# Tuning a minibinder against MraZ

The target was the transcriptional regulator MraZ from Pseudomonas fluorescens.

Target sequence: MFRGANAISLDAKGRLAMPSRYRDELVSRSSGQLIVTIDAVDPCLCVYPLDEWELIETKLRALPSLREENRRLQRLLIGNAVDLELDGSGRFLVPPRLREYAKLDKRAMLVGQLNKFQLWDEDAWNAVSAADLAAIQQPGAMPDELRDLIL

Starting binder: GSGLSEEEAEEEEAAEEISEEDEKKWALDQYYAQRGAAIQNQIDMTTLAVYWFKKGGQKEKAKEAKEKLKRLQKELKENKEADKKV

A model of the two together, with the target as the first chain:
Amino acid sequence: MFRGANAISLDAKGRLAMPSRYRDELVSRSSGQLIVTIDAVDPCLCVYPLDEWELIETKLRALPSLREENRRLQRLLIGNAVDLELDGSGRFLVPPRLREYAKLDKRAMLVGQLNKFQLWDEDAWNAVSAADLAAIQQPGAMPDELRDLIL
Amino acid sequence: GSGLSEEEAEEEEAAEEISEEDEKKWALDQYYAQRGAAIQNQIDMTTLAVYWFKKGGQKEKAKEAKEKLKRLQKELKENKEADKKV
């Protein structure tokens, strides 16, 4: 399960270094093989370990293909999916078209989302995080599940 | 100049290692980005703590959290200033 937000910078070739905390798990699970695609909801990319992506592909393949909504998801998620591999230094290269979609510049945030990561432009992430923090401070906005936690 | 297609030749050039100078610049940029993000996360958590301590009537803990927030904001400013020199 992947947790936490990690600031990472693009190198001169546009590569990103996977935080060392996650590398051992990614190598042991899928030999450092990743799938990067767009996020259907947020203006960011999704990064999956290959084994997790194969489960998602199985679910997508099982959807009734006659429904337009399902074909749309398949085109967006599978059609934009790119196979990547961590190199010997633990770096990976996101294709320029996907970097353009997420508006990645020199700095990104790699955000653990349990079974996957989201990859955000740093400024876009900071804006969403600030908005989320402000929203949760509204009276009655805290989900009941969180109010029962001992925080 | 190999027997590779234009697309394959472009991929080989893109995979070429970056210079030692560019590696140093990248490592410094990475360091300040990571430090800035860590400080910002503490600011966010401390901001939330101030809110909940005030809601719970814990005035002394809220005061302590506000003081911590001021220190973290100063640290973030200092990190941004050092970052600009990279």

All structures and outcomes here were computed, so experiments might show something different.

## Round 1: S2N and Q58E

Modelling placed S2N with Q58E about level with the starting design, which remained the reference, the best design so far. Neither loop position had a steady target contact before or after.

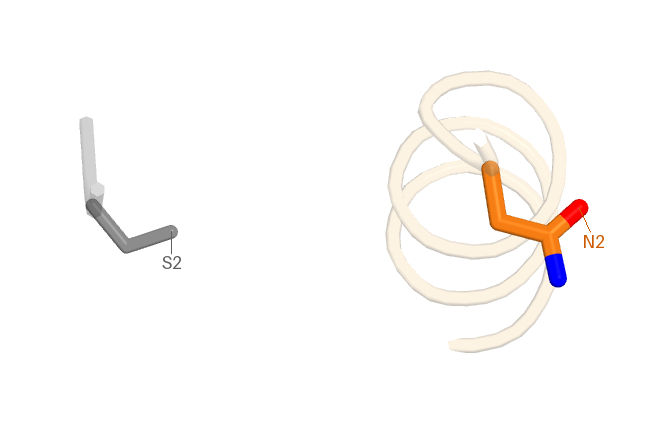
S2N, with the old binder overlaid on the new pose and no target residue in range; close-ups show old side chains gray, new ones orange and target residues blue. These views use one predicted model apiece and draw its polar contacts as dashes; a bond that most other predictions lack is treated as absent in the text.

## Round 2: E16Q, E17W and Q30F

The predicted effect of E16Q, E17W and Q30F was a large decrease in binding. Binder E16 had grazed target K13, E17 had formed a salt bridge with target R15, and Q30 had hydrogen-bonded to the target backbone at A7 and S9. The aromatic replacements probably sacrificed these polar links, but the new pose was too uncertain to tell.

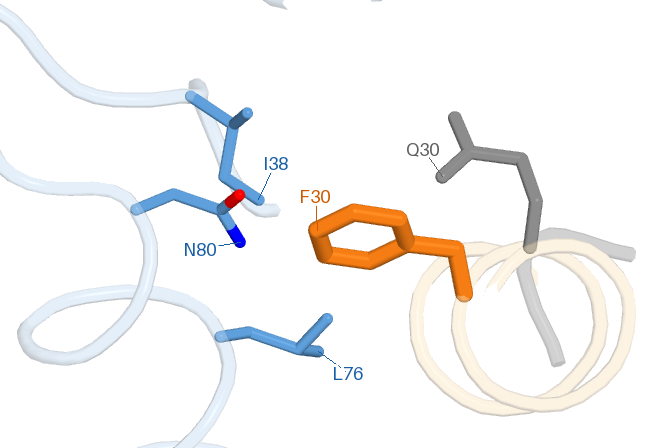
Q30F with target I38, L76 and N80, the old binder overlaid on the new pose.

## Round 3: E16I, I18L and D29T

With E16I, I18L and D29T on the binder, predicted binding fell. I18 had rested against target D11, A12 and K13, while D29 had bonded to target S9 and paired with target R107. No reliable pose emerged, though uncharged threonine could not have kept that salt bridge.

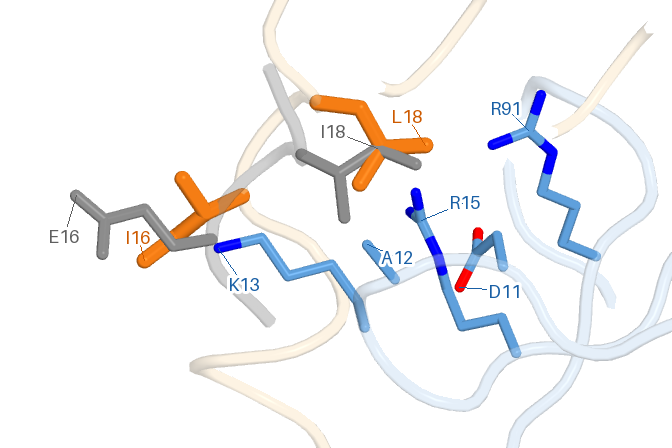
I18L and E16I with target D11, A12, K13, R15 and R91.

## Round 4: Q34E and Y51F

In silico, Q34E and Y51F raised affinity, giving a new reference. Binder position 34 still only brushed target A7. F51, lacking tyrosine's hydroxyl, lost a hydrogen bond to the backbone of target Q137 but still lay against that residue. The bond thus seemed dispensable, although the contacts did not clearly explain the gain.

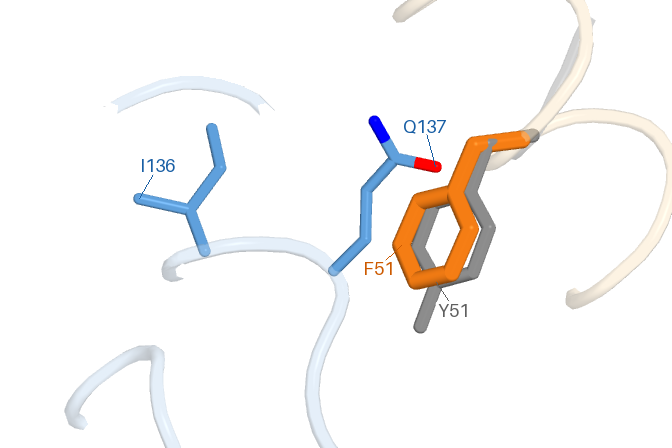
Y51F with target I136 and Q137.

## Round 5: A33W and E34W

Modelling put A33W with E34W far below the reference. A33 had sat against target R107, and E34 had skimmed target A7. Adjacent tryptophans may have crowded this stretch of helix 2, but the binder could not be placed with confidence.

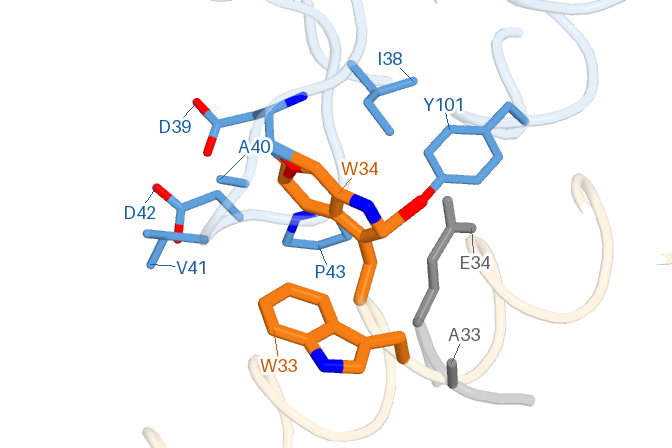
A33W and E34W with target I38 through P43 and Y101, the old binder overlaid on the new pose.

## Round 6: Q40N and D83S

The computed effect of Q40N and D83S was a decrease in binding. N40 gained a faint contact with target N126. Binder position 83 traded its salt bridge to target R107 for a hydrogen bond, suggesting that this arginine preferred a charged partner.

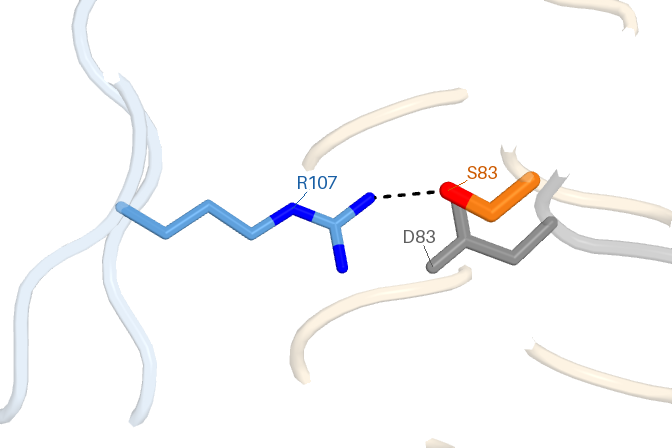
D83S with target R107.

## Round 7: E17D, D29K and D44N

With E17D, D29K and D44N, modelled binding went down. Binder position 17 still grazed target K13, and 44 still met target L133. K29, however, lost the hydrogen bond to target S9 and the salt bridge to target R107, making the charge reversal the likeliest cause.

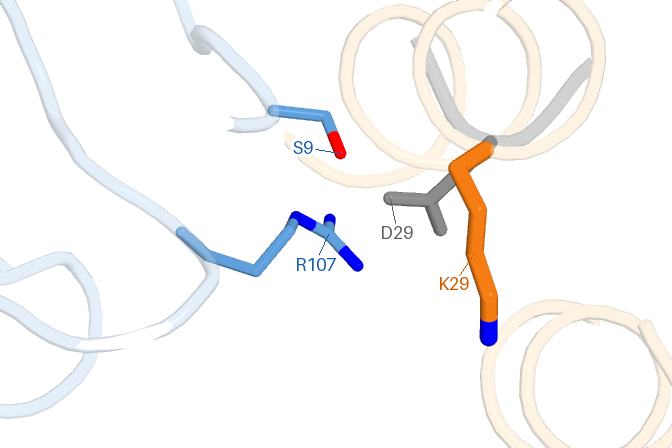
D29K with target S9 and R107.

## Round 8: E10A, E16G and Q40N

In silico, E10A, E16G and Q40N raised affinity slightly, and all were carried forward. A10 lightly touched target L93 and P96, nonpolar neighbours that may have suited alanine better than glutamate. G16 lost a backbone hydrogen bond to target K13, and N40 brushed target N126. No single change could be credited.

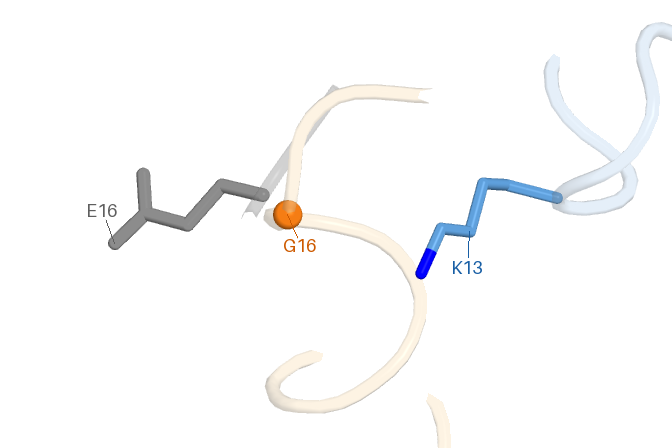
E16G with target K13.

## Round 9: D29T and D44N

The prediction placed D29T with D44N below the reference. N44 stayed against target L133. T29 lost a backbone hydrogen bond to target R107, and binder A33 also lost its contact with that arginine. This again suggested a need for aspartate at 29, although that position was never changed alone.

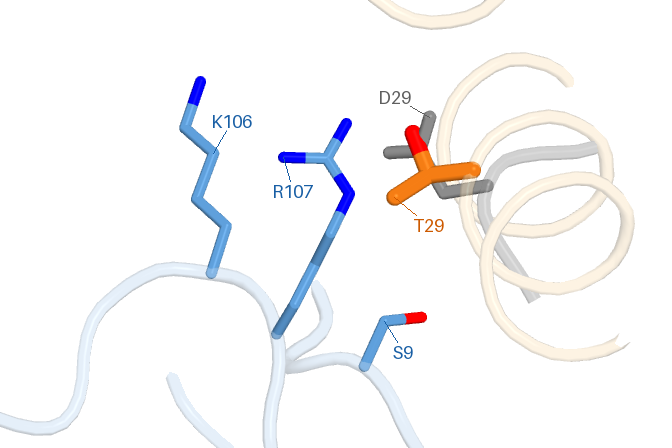
D29T with target S9, K106 and R107.

## Round 10: E11Q, I18L and K24A

The predicted effect of E11Q, I18L and K24A was a slight increase in binding, and this became the reference. Q11 hydrogen-bonded to the backbone of target E85, where a neutral amide may have been more welcome than an acid. L18 kept target D11 and K13 but lost A12, while binder position 24 still had no steady contact. Binder G16 gained a backbone hydrogen bond to target R15.

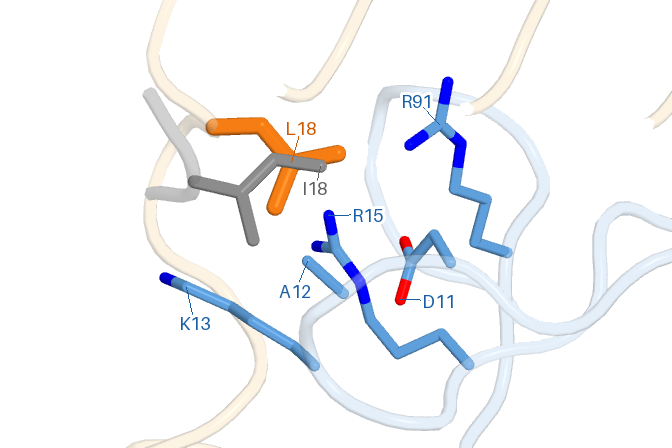
I18L with target D11, A12, K13, R15 and R91.

## Round 11: A10Y, L18I and Q30K

With A10Y, L18I and Q30K, predicted binding dropped sharply, leaving no trustworthy pose. Isoleucine at 18 had been tolerated earlier, so suspicion fell on the others. Lysine could not both donate and accept hydrogen bonds as Q30 could beside target A7 and S9, and tyrosine may have been too bulky near target L93.

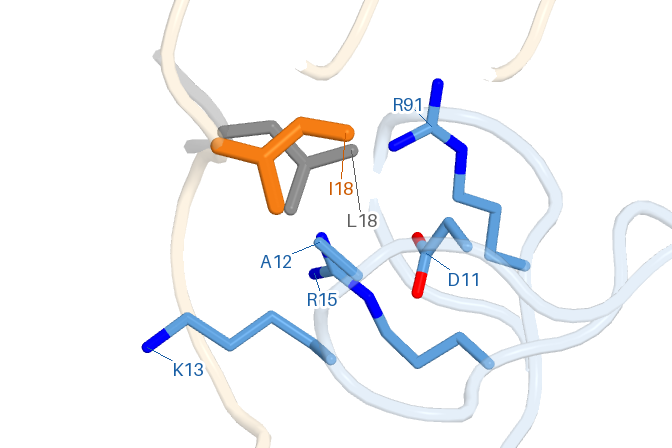
L18I with target D11, A12, K13, R15 and R91.

## Round 12: F51L

In silico, F51L left affinity about the same, and the reference kept F51. Leucine lay against target Q137 as phenylalanine had, so an aromatic ring appeared unnecessary.

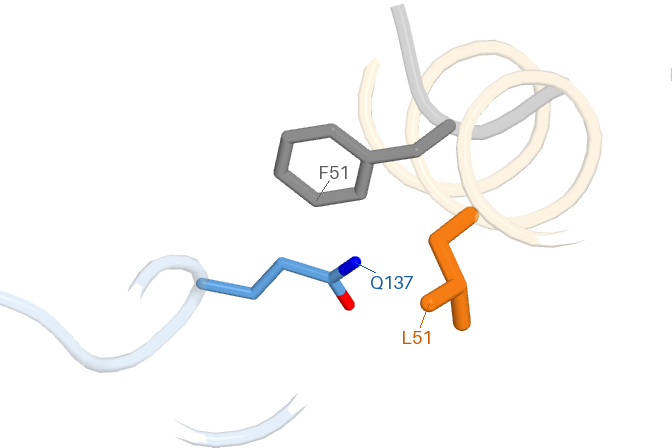
F51L with target Q137.

## Round 13: A15Q

Modelling placed A15Q slightly above the reference, and the change was kept. This loop residue's backbone hydrogen bond moved from target R15 to K13. Binder A10 settled against target P96, and binder Q11 met target L93 and bonded to its backbone. The benefit therefore seemed indirect, arising from a better-seated helix 1.

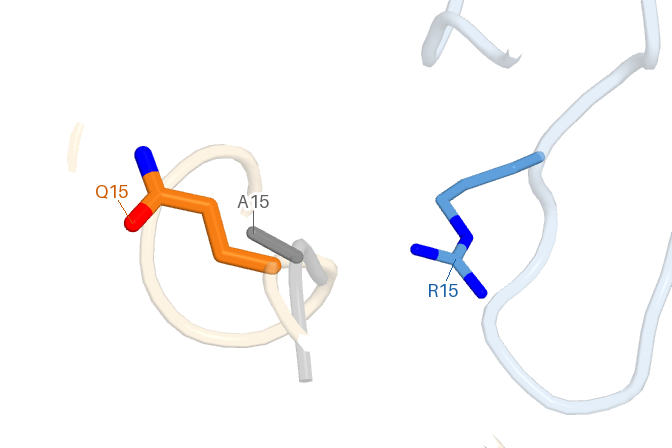
A15Q with target R15.

## Round 14: A14D and N40K

The computed effect of A14D and N40K was a probable decrease in binding. K40 made firmer contact with target N126, but D14 lost alanine's packing against target R15 and L93 and its backbone bond to R15. Binder E7 and A10 also let go of target P95, P96 and R97, suggesting that the acid had unseated helix 1.

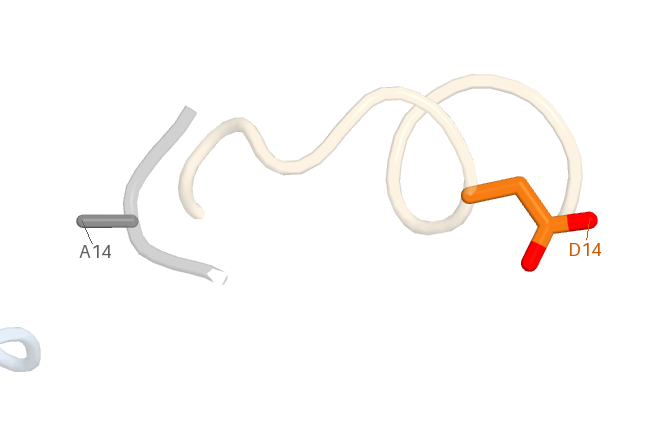
A14D, with the old binder overlaid on the new pose and no target residue in range.

## Round 15: Q11E and A14E

With Q11E and A14E, predicted binding went down. Both positions had touched target L93, and neither kept a steady contact. Binder E7 and A10 again lost their partners, consistent with added charge fitting poorly against this largely nonpolar patch.

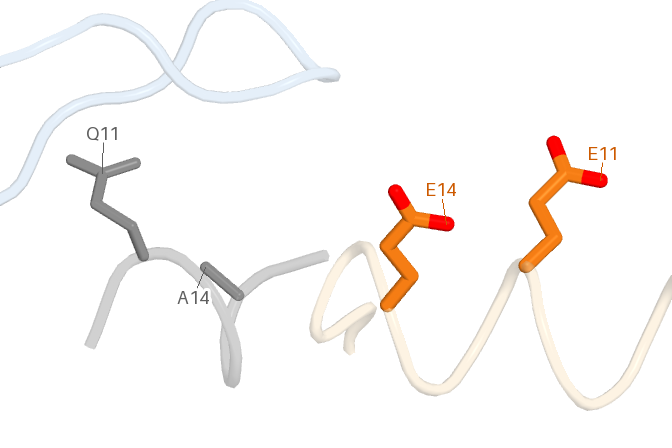
Q11E and A14E, with the old binder overlaid on the new pose and no target residue in range.

## The final design

The best design came from round 13 and carried E10A, E11Q, A15Q, E16G, I18L, K24A, Q34E, Q40N and Y51F. It was predicted to bind far better than the start, with moderate confidence in its interface.

Final binder: GSGLSEEEAAQEEAQGELSEEDEAKWALDQYYAERGAAINNQIDMTTLAVFWFKKGGQKEKAKEAKEKLKRLQKELKENKEADKKV

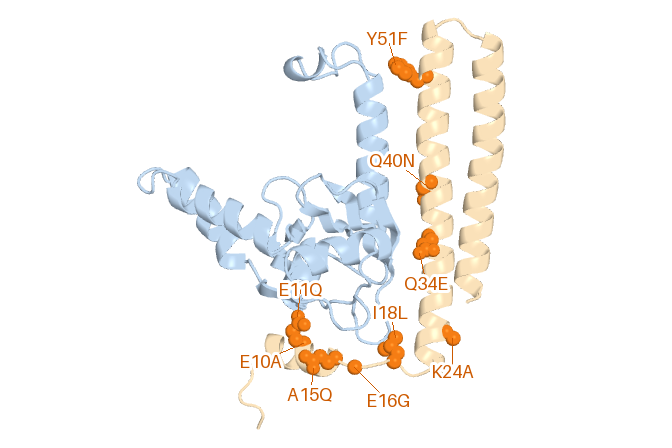
The final complex, with the target pale blue, the binder pale orange and changed side chains as orange spheres.

## What MraZ wanted from a binder

The predictions favored a polar core on helix 2: glutamine at 30 for the target backbone at A7 and S9, and aspartate at 29 for target S9 and R107, supported by binder D83 on helix 3. Binder W26, against target S9, D11 and A17, and binder E23, paired with target R91, were also in the interface but were never varied.

On helix 1, they favored alanines at 10 and 14 and neutral glutamine at 11, facing the target's L93 and P96 patch. Nonpolar side chains suited binder position 18 (leucine or isoleucine) and position 51 (phenylalanine or leucine).

They disfavored acids at binder position 14, tryptophans at 33 and 34, and replacement of binder D29, Q30 or D83, though each of these warnings was inferred from changes made in combination.